Fitting a helical minibinder to tRNA-specific adenosine deaminase

A surface built largely from loops poses an awkward chemical problem: exposed backbone groups, nonpolar rings and charged side chains lie close together, and a binder must compensate for the water it displaces. The site considered here, on tRNA-specific adenosine deaminase from Bacillota, was such a surface.

Target sequence: MHFSDEQNENFMQMALDQAKIAQSYGEVPIGCTIIDNRTSEIISVGYNEREETQNAIKHAEIIAIENACAKIGSWRLEHMSLYVTLEPCPMCAGAIINSRVEEVIFGAYDPKAGSVGSINNLFEETKYNHQPDFVGGILADDSASLLQNFFREIRRKK

Starting minibinder, 88 residues: MTLEELKEKFEELFDKYSDIITEEEIKTLLEFFVENDGDYDEFNRTMDKLHKRRKNGEIKDTKKFQQAINQIEKTAEYLLEEEEEEDQ

Co-folded model of the target and the binder:
């Protein structure tokens, strides 16, 4: 891994802050931050926007990747680390591979859709053009609590 | 589901995957998947321990590792479906 455990926690906290923004808009609280490994600069952020946009692909990772590519003027996110509060789904794992992201750090595991260690692990498929490094469980208790509180509140309102 | 059925399914998982996943970890994951509102914090702790052992080189067969996790979930789904049928 490129960054220290303390740095990983600090950057994951930034992704958690994005998740809280999603929560404030009634979205599933998932957040993402992309960091330049060479400068430690925050390149982009994103939070879940599926309900607001009525667009199934508007996950935090997709938005952060789009914003990062626009900022640097390239589709290649080489030398970038992506921090996301919940284990990437198959769509986002594919987008991460396609954009050549060097490293992925995630919070809570996703037993229903997770493709970086739960259902499968797309980053370990050697036949793809790129295999990001990855680690999960960073600030996972915080990420899990946000998700559990969100879904508990939705069940109460129904 | 009966206690004997649960024990039989647990033993099948342990017999097949004991070189990868401890008995306690199988129990924890099974309990998580069979309960409504299972303990997500405990699920995450267990997954973190499993993936740390894999990354440390203590688990070399990555396909079997992923299969073990998937089969625990499928076993729980099977047990839940039988319970629902018995309640009807």
């Amino acid at each position: 891994m490129h960054f220290s455990d303390e740095q990983n926690e600090n950057f994951m906290q930034m992704a958690l802050d994005q998740a809280k923004i999603a929560q404030s808009y009634g979205e599933v609280p998932i957040g993402c931050t992309i960091i330049d490994n060479r400068t430690s600069e925050i390149i982009s952020v994103g939070y879940n926007e599926r309900e607001e946009t009525q667009n199934a692909i508007k996950h935090a990772e997709i938005i952060a990747i789009e914003n990062a590519c626009a900022k640097i003027g390239s589709w290649r996110l080489e030398h970038m680390s992506l921090y996301v509060t919940l284990e990437p789904c198959p769509m986002c794992a594919g987008a991460i591979i396609n954009s050549r992201v060097e490293e992925v750090i995630f919070g809570a595991y996703d037993p229903k859709a997770g493709s970086v260690g739960s259902i499968n692990n797309l980053f370990e498929e050697t036949k793809y053009n790129h295999q990001p490094d990855f680690v999960g469980g960073i600030l996972a208790d915080d990420s899990a609590s946000l998700l559990q509180n969100f879904f508990r509140e939705i069940r109460r309102k129904k | 589901m009966t206690l004997e059925e649960l024990k039989e399914k647990f033993e099948e998982l342990f017999d097949k995957y004991s070189d990868i996943i401890t008995e306690e970890e199988i129990k924890t994951l099974l309990e998580f998947f069979v309960e409504n509102d299972g303990d997500y914090d405990e699920f995450n702790r267990t997954m973190d321990k499993l993936h740390k052992r894999r990354k440390n080189g203590e688990i070399k067969d990555t396909k079997k590792f992923q299969q073990a996790i998937n089969q625990i979930e499928k076993t729980a789904e099977y047990l839940l479906e039988e319970e629902e049928e018995e309640d009807q």

Every structure and every effect on binding was a computational prediction, never a measurement. Each variant was made from the best design so far, called the baseline, and compared with it.

The first variant was Y40A/K64E/Q66H. Binder Tyr40, in helix 3, lay against target Ala108, Ala144 and Gln148 and hydrogen-bonded to the Tyr109 backbone. In helix 4, Lys64 had no steady partner, while Gln66 bonded to the backbone of target Ser118 and Ile119. The baseline was predicted to remain by far the better binder. The variant could not be placed reliably, and no single substitution could be blamed.

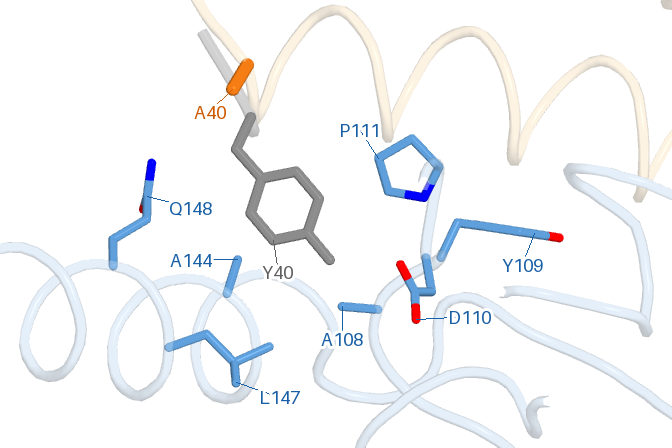
Y40A laid onto the earlier pose, with the old side chain gray, the new one orange and target residues, including Ala108, Tyr109 and Gln148, blue. Here and below, any dashes link polar atoms that lie close in one sampled model; the description keeps to bonds found in a majority of the models.

E77D shortened a helix 4 glutamate that made no lasting contact with the target. It was computed to reduce affinity. No dependable pose emerged, and the contacts did not explain the loss, although aspartate generally suits helices less well than glutamate.

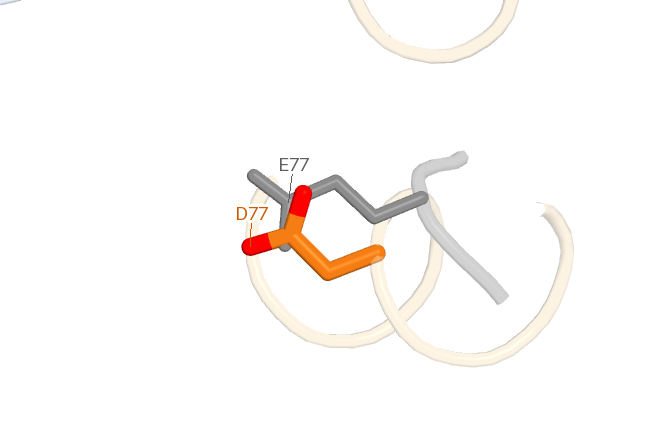
E77D, with no target residue close enough to be drawn.

Y40W/Q66H/E73N enlarged the binder's ring beside target Ala108, replaced the backbone-bonding Gln66, and changed Glu73 in helix 4, which grazed target Pro111. With these substitutions, predicted binding weakened. The geometry was uncertain, so crowding by tryptophan remained only a possibility.

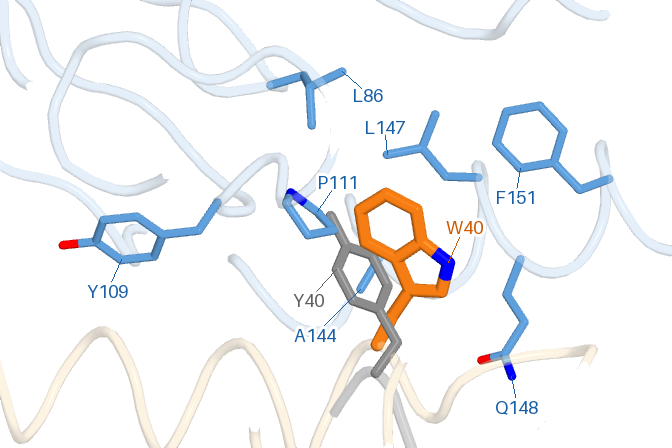
Y40W among target Tyr109, Pro111, Leu147, Gln148 and Phe151.

Y40W/F43Y/Q66R again replaced binder Tyr40 and Gln66, and added a hydroxyl to Phe43, which rested on target Tyr109 and Pro111 from helix 3. The modelled grip loosened, with no trustworthy pose. Tryptophan had now appeared in two losing variants, but never alone.

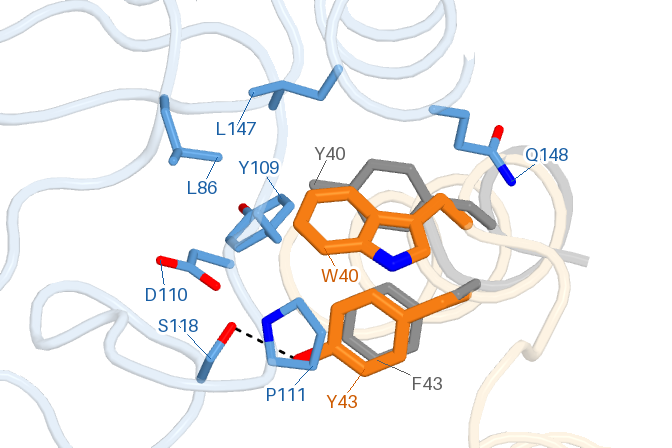
Y40W/F43Y near target Tyr109, Pro111, Ser118 and Gln148.

N44S shortened a helix 3 asparagine that touched target Ala108 and hydrogen-bonded to the Tyr109 backbone. Relative to the baseline, it greatly weakened the predicted association. No reliable structure resulted, but serine was plausibly too short to reach the backbone as the amide had.

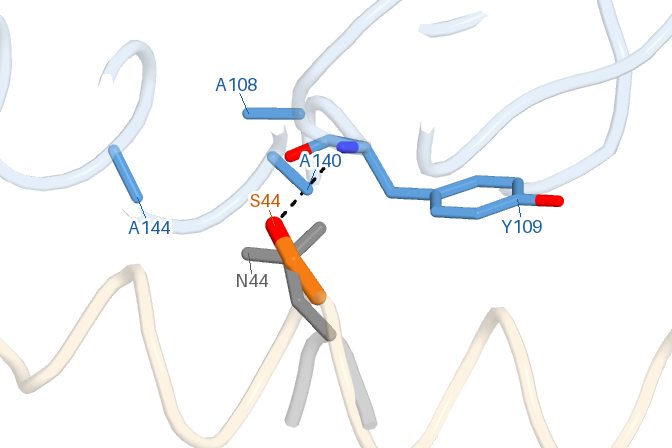
N44S beside target Ala108, Tyr109, Ala140 and Ala144.

D41V/H51N/Q66H spanned helices 3 and 4. Binder Asp41 sat near the like charge of target Asp141, His51 touched target Tyr109 and bonded to the Gly117 backbone, and Gln66 held the target's Ser118 and Ile119 backbone. In the computed evaluation, the combination helped binding greatly and became the baseline.

Val41 now lay against target Asp141, and Asn51 preserved the histidine's contacts. His66 kept the bond to target Ser118, gave up the one to Ile119, and leaned on Gly117, Ile119 and Asn120. Binder Asp37 gained a salt bridge to target Arg152, and Gly38 a backbone hydrogen bond to target Gln148, though binder Phe32 and Phe43 lost some packing. Relief of charge repulsion was a likely contributor, but no variant isolated it.

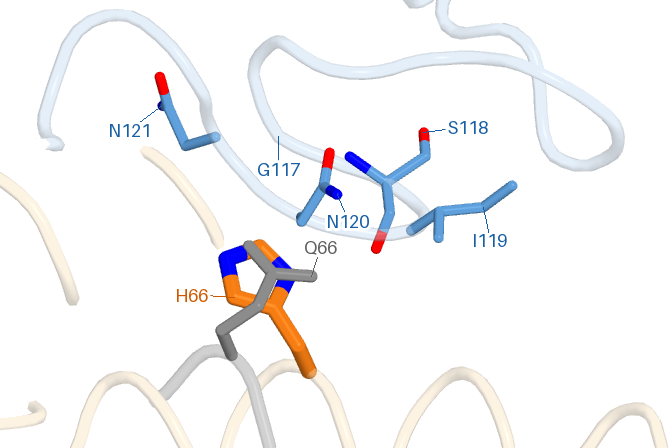
Q66H against the target loop from Gly117 to Asn121.

E73N was then tried alone, putting a neutral amide where the binder's glutamate brushed target Pro111. The variant was predicted roughly to match the baseline and was not kept. Asn73 likewise only brushed the proline, suggesting that little was at stake there, while binder Tyr40 lost contact with target Gln148.

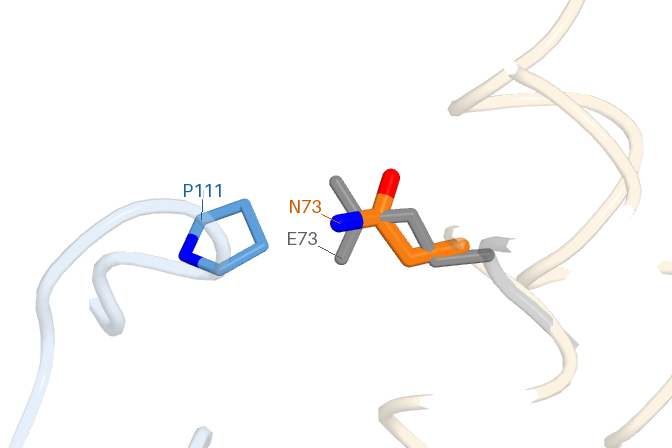
E73N beside target Pro111.

D37Y/R45Y/K52F exchanged charges for aromatic rings. The binder's loop residue Asp37 paired with target Arg152 and Arg155; in helix 3, Arg45 paired with target Asp141 and Lys52 bonded to the target's Gly136 backbone. The change sharply reduced computed affinity and left no credible pose. Rings cannot form those salt bridges, which probably mattered, though the individual costs were unknown.

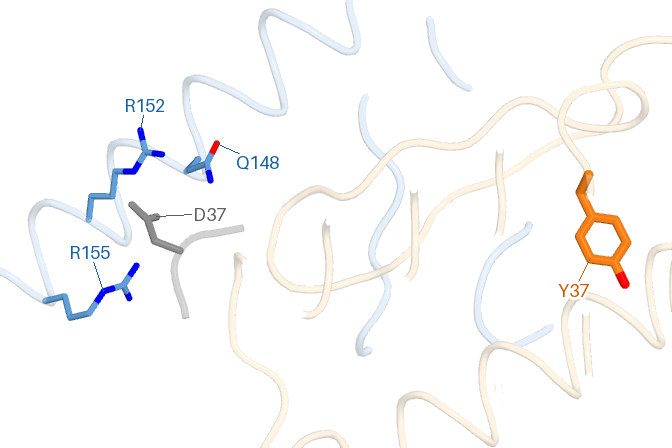
D37Y laid onto the earlier pose, near target Gln148, Arg152 and Arg155.

In D39Q/F43L/E73D, the binder's loop residue Asp39 had only skimmed target Gln148, while Phe43 rested on target Pro111 and Glu73 grazed it. Once these substitutions were introduced, predicted binding weakened greatly. With no settled pose, a poorer fit around the proline was only a guess.

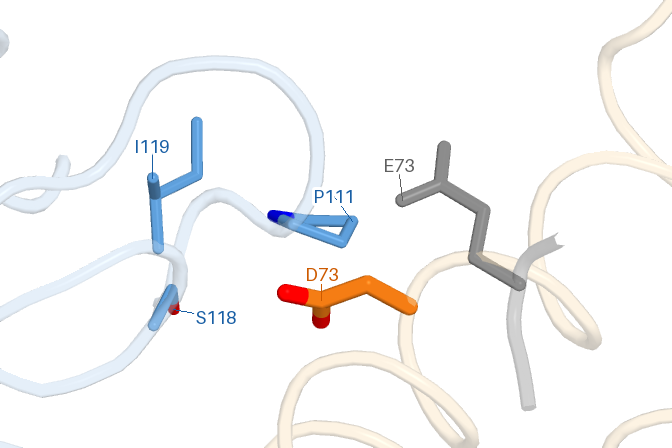
E73D near target Pro111, Ser118 and Ile119.

M47Q/D48H/K55V ran along helix 3. Met47 lay on target Tyr109 and Ser118, Asp48 hydrogen-bonded to that tyrosine, and Lys55 bonded to the backbone of target Phe134. The modelled grip became much looser. Gln47 gained a hydrogen bond to target Ser118, but His48 and Val55 kept only their packing, and Gly38 lost its bond to target Gln148. The new bond apparently could not repay those losses.

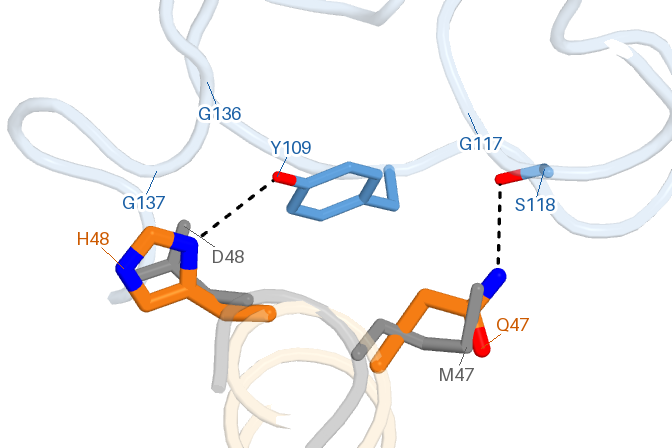
M47Q/D48H around target Tyr109, Ser118 and Gly137.

D39G removed the binder loop side chain that skimmed target Gln148. The predicted association was weaker than the baseline's. Binder Phe32 and Phe43 regained packing, but Gly38 lost its bond to target Gln148 and Val41 left target Asp141. Glycine may have made the loop too flexible to hold its neighbours in place.

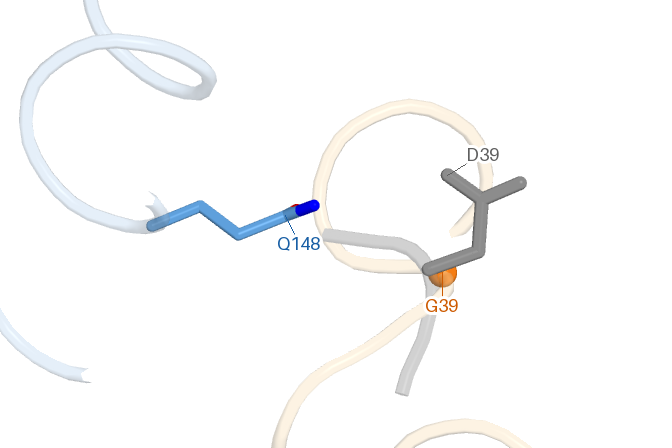
D39G beside target Gln148.

D37N/F43L/K55I altered the binder's acid facing target Arg152 and Arg155, its ring on target Pro111 and its lysine on target Phe134. The combination hurt computed binding. Asn37 turned to target Lys112 and Phe151, Leu43 still met the proline, and Ile55 hardly reached target Phe134. Losing the salt bridges and the lysine's backbone bond probably outweighed the new contacts.

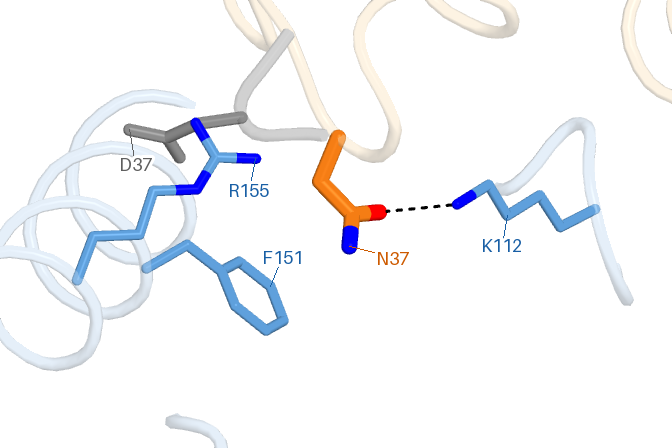
D37N with the old binder laid onto the new pose, near target Lys112, Phe151 and Arg155.

N36E/R45K/M47Y changed binder Asn36, a loop residue without a steady partner, Arg45, paired with target Asp141, and Met47, lying on target Tyr109 and Ser118. The baseline was expected to bind far better. Glu36 reached target Arg155 and Tyr47 kept the methionine's partners, but Lys45 lost the salt bridge and Asn51 came away from target Gly117. The shorter lysine and bulkier tyrosine may together have unseated helix 3.

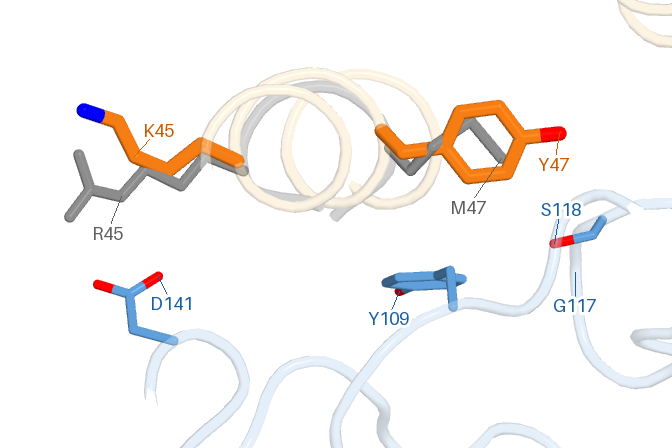
R45K/M47Y near target Tyr109, Gly117, Ser118 and Asp141.

N36P put proline at that same unengaged loop position. It was predicted to enhance affinity and was carried forward. Pro36 made only glancing contact with target Arg155, so contacts did not explain the gain. Proline restricts the backbone and may have steadied the binder loop carrying Asp37 and Gly38.

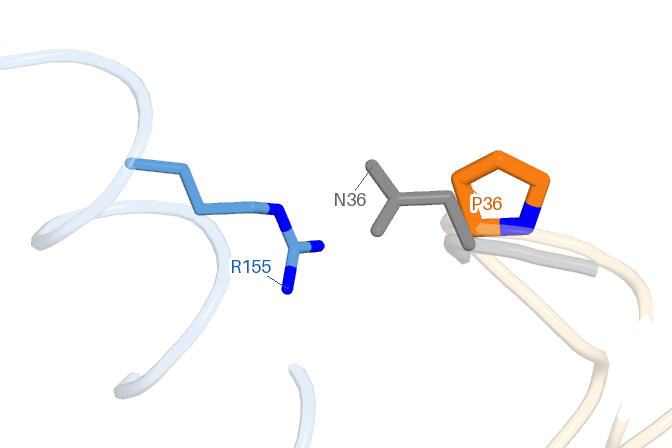
N36P beside target Arg155.

F33L/Y40A/E73N trimmed three binder side chains. Phe33, in helix 2, rested on target Pro111. Tyr40 touched target Ala108, Ala144, Leu147 and Gln148 and bonded to the Tyr109 backbone, while Glu73 now formed a salt bridge with target Lys112. With these substitutions, predicted binding improved, and the variant became the baseline.

Leu33 kept the proline contact, and Ala40 touched only target Gln148. Asn73 lay against target Pro111 and bonded to its backbone, and binder Ile69 gained contact with target Ser118. Smaller side chains may have allowed closer seating. Y40A had earlier belonged to a much poorer variant and E73N alone had been neutral, so their value probably depended on context.

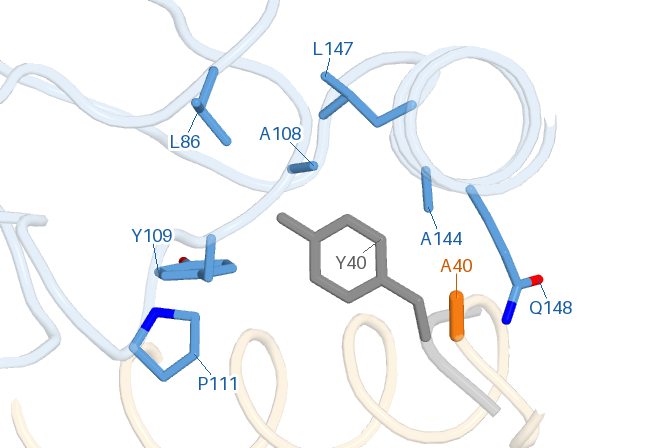
Y40A among target Ala108, Tyr109, Ala144, Leu147 and Gln148.

F43P/N51Q/R54A changed helix 3, where Phe43 covered target Pro111, Asn51 bonded to the target's Gly117 backbone and Arg54 paired with target Glu124. The modelled grip loosened greatly. Pro43 and Ala54 made no lasting contacts, and Gln51 kept the packing without the hydrogen bond. Each loss could have contributed, and proline may also have distorted the helix.

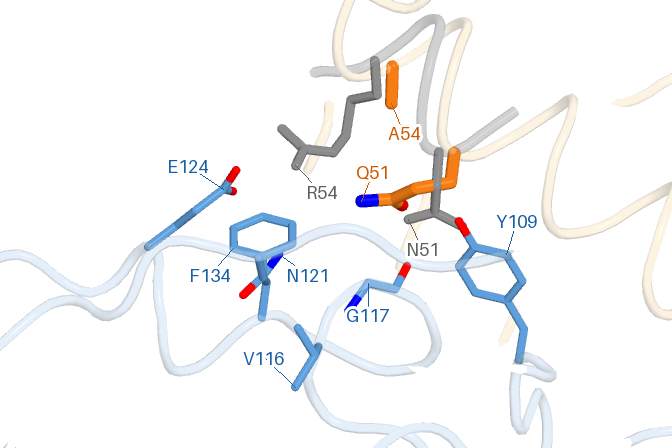
N51Q/R54A near target Tyr109, Gly117, Glu124 and Phe134.

The best design overall carried F33L/N36P/Y40A/D41V/H51N/Q66H/E73N and was predicted to bind far better than the starting one.

Its sequence: MTLEELKEKFEELFDKYSDIITEEEIKTLLEFLVEPDGDAVEFNRTMDKLNKRRKNGEIKDTKKFHQAINQINKTAEYLLEEEEEEDQ

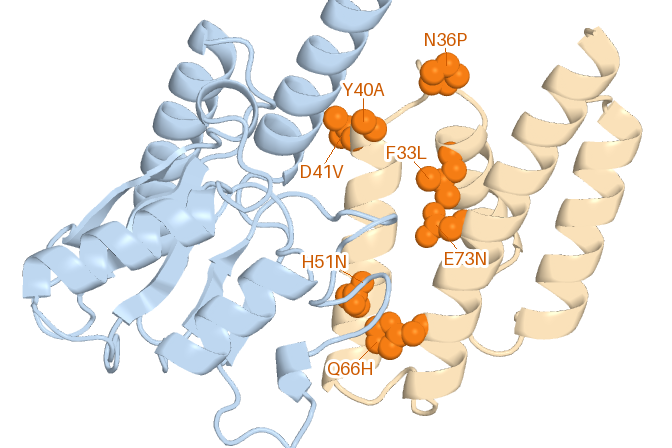
The whole final complex, with the target pale blue, the binder pale orange and side chains that differ from the start as orange spheres.

The predictions favored a binder whose polar side chains reached the target's exposed backbone. Asn44 bonded to target Tyr109, Asn51 to Gly117, Lys52 to Gly136 and Lys55 to Phe134, while from helix 4, His66, Asn70 and Asn73 met target Ser118, Ile119 and Pro111. Of these, Asn44 had the clearest support from a lone substitution. Nonpolar packing came from binder Leu33 and Phe43 on target Pro111, and from Met47 on target Tyr109, with binder Asp48 hydrogen-bonding to that tyrosine. In this setting, alanine sufficed at binder position 40.

The predictions also favored complementary charges: an acid at binder position 37 for target Arg152 and Arg155, arginines at 45 and 54 for target Asp141 and Glu124, and a neutral residue at 41. In the binder's loop they preferred proline at 36 and disfavored glycine at 39. Judging mostly from combined substitutions, the things to avoid were an acid facing target Asp141, proline within helix 3, and trading a salt bridge or a lysine's backbone bond for nonpolar bulk.